The target is a DUF6491 family protein from an unclassified Sphingomonas.

Target sequence: MRILLLAPIALLAVATGADSQSRPDELARATAGRIAGKPVSCVDPRLVDGPTVVGKQTLIYRQGRGRVWVNTLPEECLGLRFNAVPVVEMLNGEMCRNDSFTPVSPGAIPGGRCRLGSFTPYDRPKR

Starting binder: SADGYQKRNLRKILRMVKTEPYTREGLEGLREHLRNFAKLYPESSPVYALIQEIIRAIDEKLAAM

The predicted pose of the binder on its target:
């Protein structure tokens, strides 16, 4: 007597809603085809564009056509929504690990102070 | 320029103040934060001037509410 296991076809396309503060697909797109280098403490803010908020702890900066910088914060930044503008307190004209910033979101009271992490460069390999 | 990064980000905030809906509390909180942030810059700085421009835009919006 063989029991036919009818697997229920439950195609629950549960769009587990990505947290509105988390953009893992944006990070994957920004770093696609690139290789991570060694993290550094500081970048020259004159050379970068951004930031783009891609997660509760993750910022992206772009430098020219080739380089992407990923900054992973040491702690979650509660006010860091995808459309927030991080207002960074830069003490010596450089943007560095542990610099304080306040996230400013449209229509909202500014968030609490947060801190930058290190900057990891992502570059395309040379052919 | 040396101030280019901060000016670009502060101009995004100026645009938010001009174009986004805010509560009175939201505008007052942003104004207080910007007043404190401005203390990090000399009053002759272009960054300081832009912060004051944002504060003026906030004050105009509050007056219209």
């Amino acid at each position: 007597m063989r029991i036919l296991l009818l697997a229920p076809i439950a195609l629950l396309a549960v769009a587990t809603g990505a947290d509105s503060q988390s953009r893992p697909d944006e990070l994957a797109r920004a770093t696609a085809g690139r290789i991570a280098g060694k993290p550094v403490s500081c970048v020259d803010p004159r050379l970068v564009d951004g930031p783009t908020v891609v997660g509760k702890q993750t910022l992206i900066y772009r430098q020219g056509r080739g380089r992407v910088w990923v900054n992973t914060l040491p702690e979650e930044c509660l006010g860091l929504r995808f459309n927030a503008v991080p207002v960074v307190e830069m003490l010596n004209g450089e943007m560095c690990r542990n610099d304080s910033f306040t996230p400013v979101s449209p229509g909202a009271i500014p968030g609490g102070r947060c801190r930058l992490g290190s900057f990891t460069p992502y570059d395309r390999p040379k052919r | 320029s040396a101030d280019g990064y901060q000016k670009r980000n502060l101009r995004k905030i100026l645009r938010m103040v001009k174009t986004e809906p805010y509560t009175r509390e939201g505008l007052e909180g942003l104004r207080e934060h910007l007043r404190n942030f401005a203390k990090l810059y000399p009053e002759s700085s272009p960054v300081y001037a832009l912060i004051q421009e944002i504060i003026r835009a906030i004050d105009e919006k509050l007056a219209a509410m």

All structures here are computed models, and the effects on binding are predicted by scoring them, not measured.

## Round 1: N9->S

Q: In the binder's first helix, N9 rests against target V85. What does N9->S do?

A: The modelled interaction gets much stronger, and this design becomes the template. Serine only grazes target V85 and P86. Binder A2 gains target G93, while binder Y5 and Q6 lose their packing on target P51 and M90, respectively. The smaller side chain may let the helix settle differently, though the contacts do not explain so large a gain.

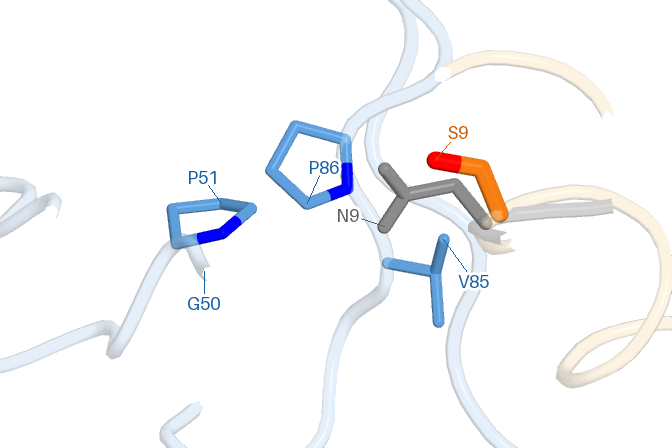
N9->S, with the old side chain in gray, the new one in orange, and target G50, P51, V85 and P86 in blue. Here and below, any dashes link polar atoms that lie close in one sampled model; the text follows the consensus of the predictions, so the two can differ.

## Round 2: Y5->L

Q: Binder Y5, also in the first helix, touches target P45, Y61, M90 and M95 and hydrogen-bonds to Y61. How does Y5->L fare?

A: It is inferior by the score, so tyrosine stays. Leucine touches target P45, V48, D49 and M95 but loses Y61 and M90. That loss probably outweighs a new salt bridge between binder R8 and target D49.

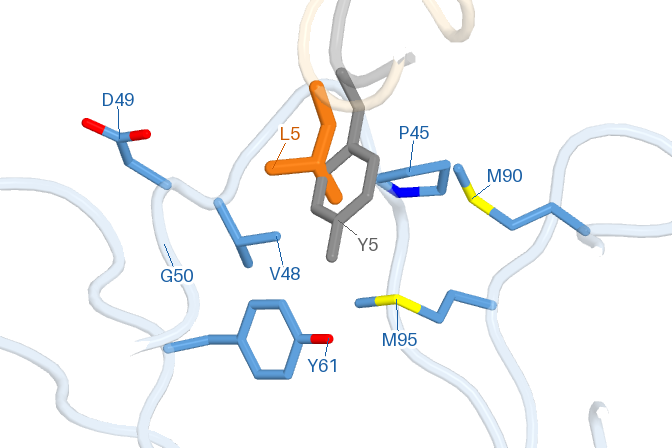
Y5->L among target P45, V48, D49, Y61, M90 and M95.

## Round 3: Y22->F

Q: The binder's loop residue Y22 lies against target G107 and hydrogen-bonds to its backbone. What follows from Y22->F?

A: The mutant is predicted to bind more weakly and is dropped. Phenylalanine contacts target P106 and G107, but the hydrogen bond is gone, suggesting that the tyrosine hydroxyl matters.

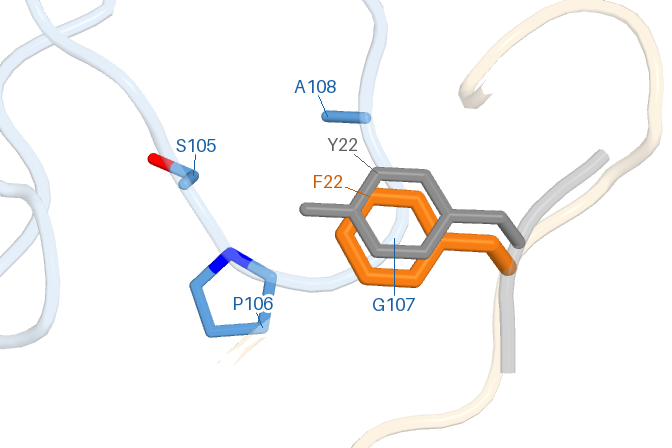
Y22->F beside target S105, P106, G107 and A108.

## Round 4: G26->E

Q: G26, in the binder's second helix, only brushes target A108 and I109. What happens with G26->E?

A: The mutation is computed to be unfavorable, and glycine remains. Glutamate presses on target G107, A108 and I109, while binder Y22 loses its hydrogen bond to G107. A long, charged side chain may crowd this largely nonpolar target loop.

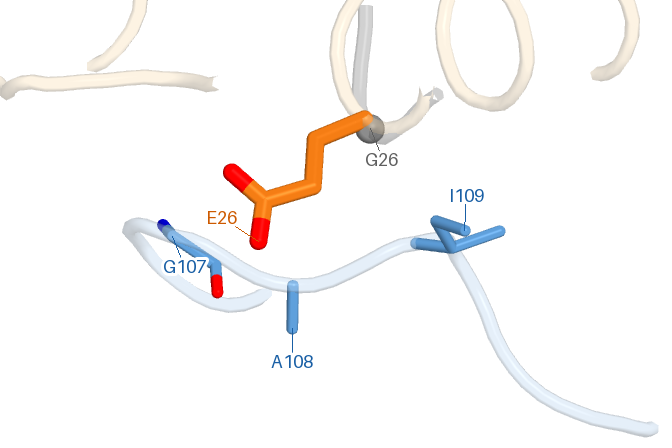
G26->E next to target G107, A108 and I109.

## Round 5: G29->A

Q: Further along that helix, binder G29 makes faint contact with target P110. How does G29->A compare?

A: It is superior by the score and enters the template. Alanine touches target I109 and P110 only lightly, so contacts explain little. The gain may come from alanine's greater tendency to form a helix.

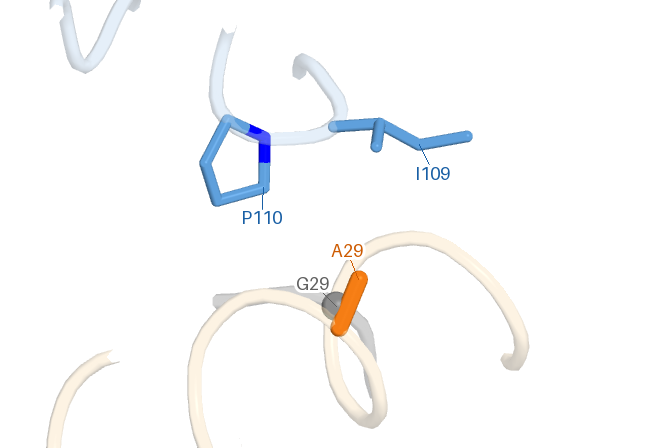
G29->A near target I109 and P110.

## Round 6: F37->N

Q: Binder F37, in the second helix, sits on V87 and E89 of a target strand. What is the effect of F37->N?

A: By the model, the design is far less likely to bind, and F37 is retained. Asparagine hardly reaches either residue. A short, polar group probably leaves the hydrophobic target V87 poorly covered.

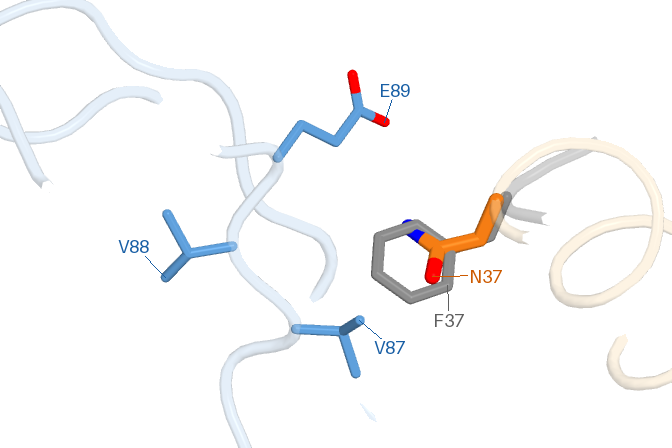
F37->N facing target V87, V88 and E89.

## Round 7: Y5->K

Q: Binder Y5 now contacts target P45, V48, Y61, M90 and M95, still hydrogen-bonding to Y61. What does Y5->K do?

A: The modelled interaction gets much weaker, leaving the template unchanged. Lysine keeps target P45 and hydrogen-bonds to the backbone of V48 and G50, but gives up Y61 and both methionines. Binder R8 also loses its bond to target V48. A charged group seems a poor match for this hydrophobic patch.

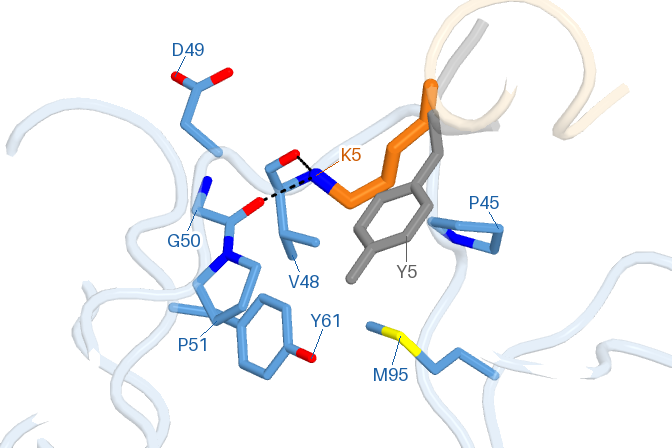
Y5->K with target P45, V48, G50, Y61 and M95.

## Round 8: H33->F

Q: In the second helix, binder H33 leans on target T102. How does H33->F turn out?

A: The mutant is predicted to bind more tightly and becomes the template. Phenylalanine keeps target T102 and adds V87, V104 and P110, while binder L30 lets go of V104. The nonpolar ring likely suits this valine and proline surface better than histidine does.

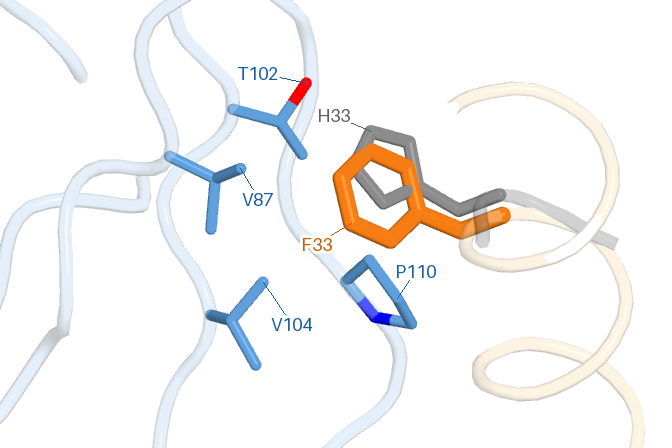
H33->F among target V87, T102, V104 and P110.

## Round 9: P21->Q

Q: Binder P21, in the loop, just skims target G107. What comes of P21->Q?

A: The design is about level by the score, so proline stays. Glutamine makes the same marginal contact, suggesting that this side chain contributes little to the interface.

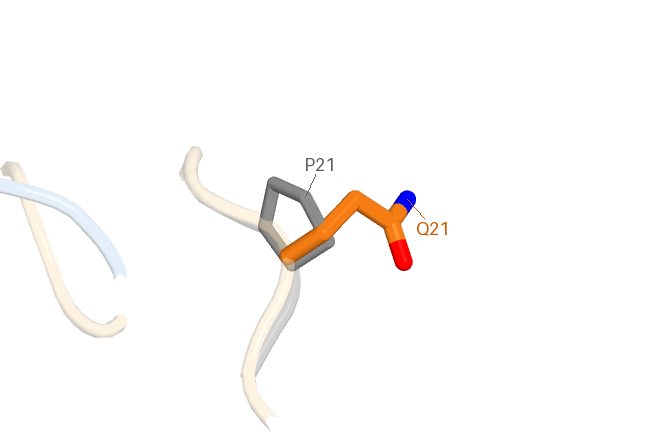
P21->Q, with no target residue near enough to be drawn.

## Round 10: L40->Y

Q: L40, in the binder's second helix, rests on target E89. What does L40->Y do?

A: The mutation is computed to be roughly neutral and is not kept. Tyrosine keeps that contact and adds a hydrogen bond to E89, but binder F37 loses target E89 and binder E25 loses target I109. These changes may cancel out.

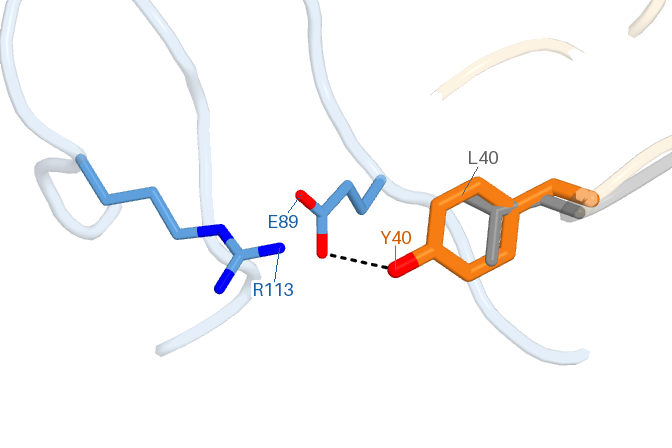
L40->Y beside target E89 and R113.

## Round 11: L30->F

Q: Binder L30, in the same helix, contacts target P110. How does L30->F fare?

A: The model makes this design less likely to bind, and leucine remains. The new ring reaches target V104 as well as P110, but binder F33 loses V104, and binder E25 and A29 both lose target I109. The extra bulk may displace its neighbors.

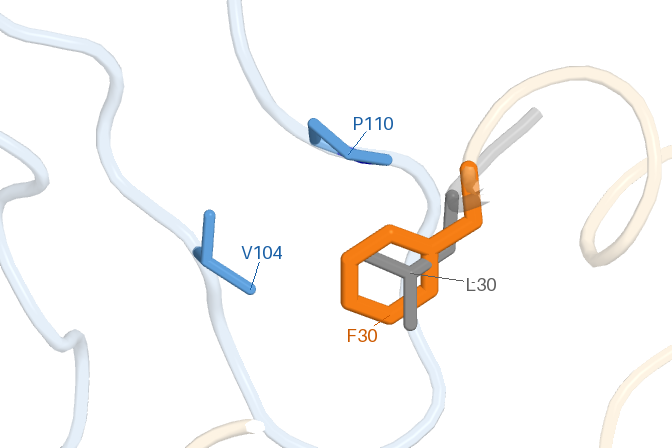
L30->F near target V104 and P110.

## Round 12: F37->L

Q: Binder F37 still covers target V87 and E89. What happens with F37->L?

A: Predicted binding is about the same, and the template keeps phenylalanine. Leucine holds on to target V87 but not E89. Set beside the asparagine result, this suggests that hydrophobic cover of V87 is what counts, with or without a ring.

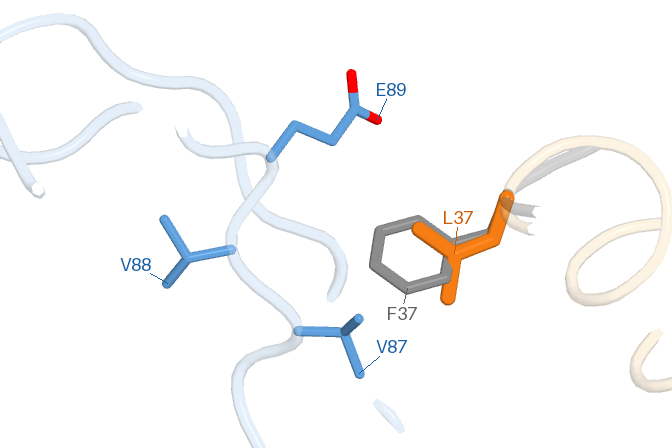
F37->L facing target V87, V88 and E89.

## Round 13: P21->S

Q: The binder's loop proline has only a glancing contact with target G107. What is the effect of P21->S?

A: The modelled interaction hardly changes, and the mutation is left out. Serine, like glutamine, scarcely meets G107, which fits a tolerant position at the edge of the interface.

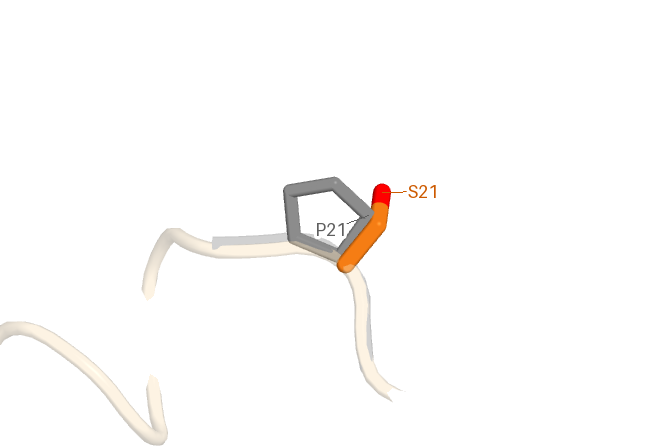
P21->S, with no target residue close enough to appear.

## Round 14: Y5->L

Q: Binder Y5 still touches target P45, V48, Y61, M90 and M95, with its hydrogen bond to Y61. How does Y5->L fare now that the template carries A29 and F33?

A: This time it is about equal by the score, and tyrosine stays. Leucine loses the hydrogen bond but touches target D49 and all of tyrosine's partners, including Y61 and M90, which it misses in round 2. Binder R8 again pairs with target D49. The retained packing may explain the difference, though its link to the second-helix mutations is unclear.

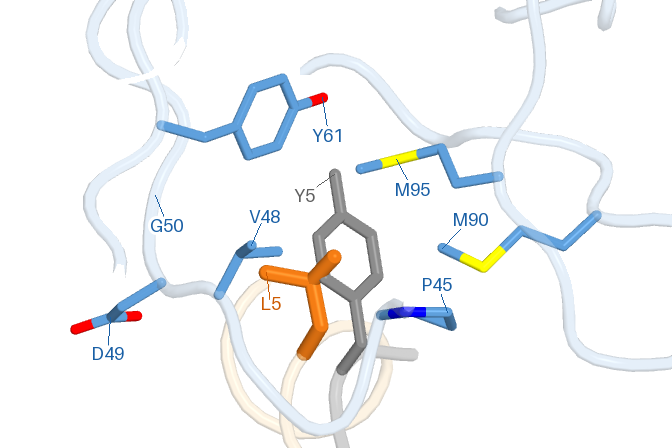
Y5->L surrounded by target P45, V48, D49, Y61, M90 and M95.

## Round 15: R8->K

Q: In the first helix, binder R8 hydrogen-bonds to the backbone of target V48. What follows from R8->K?

A: By the model, binding is about as likely as before, so arginine remains. Lysine forms a salt bridge with target D49 instead, and binder Q6 gains target M90. One polar contact apparently substitutes for another.

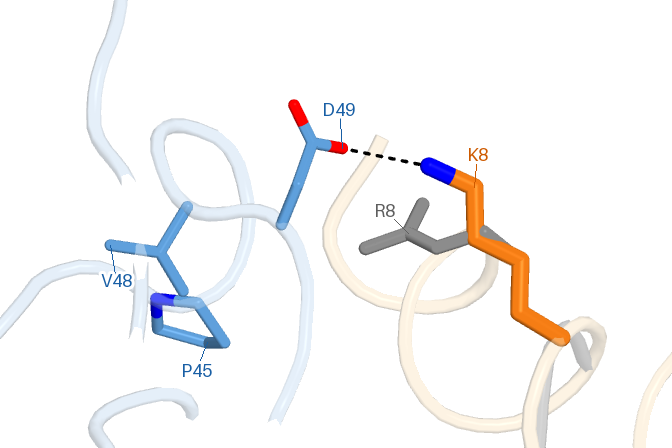
R8->K next to target P45, V48 and D49.

## Round 16: A29->M

Q: Binder A29, in the second helix, now lies against target I109. What does A29->M do?

A: Its computed effect is negligible, and alanine is retained. Methionine also touches I109, while binder F33 loses target V104 and P110. Both alanine and methionine favor helices, and the extra length seems to bring no net benefit.

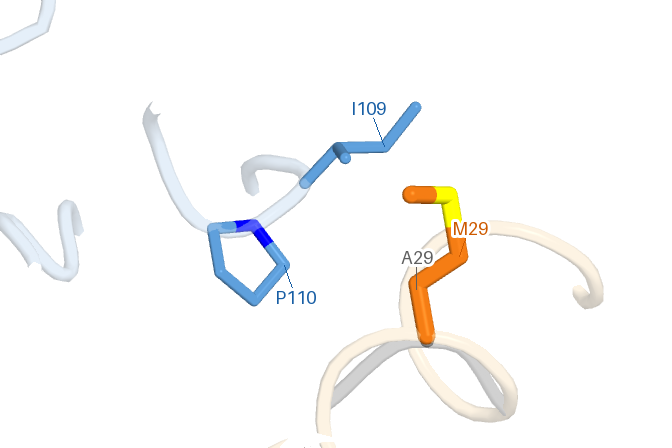
A29->M near target I109 and P110.

## Round 17: E25->D

Q: Binder E25, early in the second helix, touches target I109. How does E25->D compare?

A: The mutant is predicted to bind about as tightly, and the template stands. The shorter aspartate hardly reaches I109, suggesting that this contact is minor.

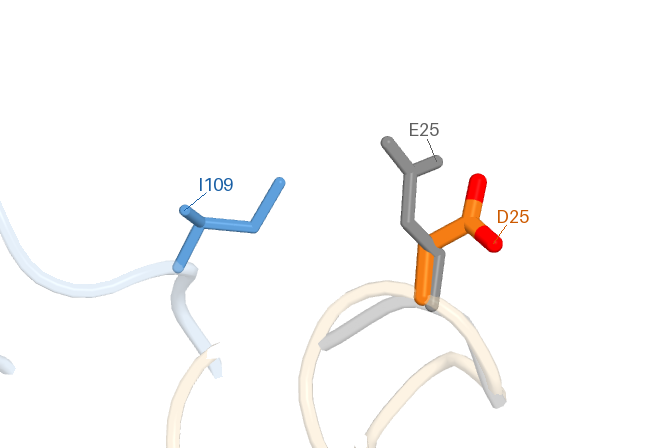
E25->D beside target I109.

## What the predictions favor

The best design carries N9->S, G29->A and H33->F. It is far superior to the start by the score, and its interface is predicted with confidence.

Best binder: SADGYQKRSLRKILRMVKTEPYTREGLEALREFLRNFAKLYPESSPVYALIQEIIRAIDEKLAAM

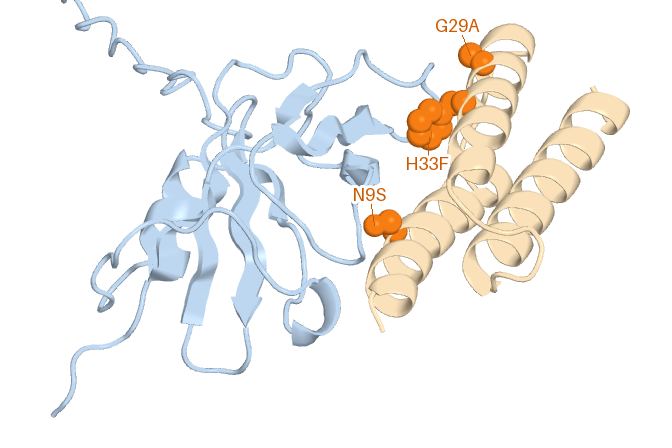
The whole complex, with the target in pale blue, the binder in pale orange and the side chains that differ from the start as orange spheres.

The predictions favor hydrophobic cover of the target's strands and neighboring loops. Binder position 5 suits tyrosine against target Y61, M90 and M95, with leucine matching it only in the model where those contacts persist. Position 33 favors phenylalanine over histidine against target V87, T102, V104 and P110. Position 37 needs a hydrophobe on target V87, and either phenylalanine or leucine serves.

Around these anchors, the models prefer a small serine at binder position 9, a helix-forming residue such as alanine at 29, and tyrosine at 22 to hydrogen-bond to the backbone of target G107. Binder positions 8, 21, 25 and 40 tolerate the substitutions tried. The predictions argue against lysine at 5 and asparagine at 37 most strongly, and also against removing the hydroxyl at 22 or adding bulk with glutamate at 26 or phenylalanine at 30.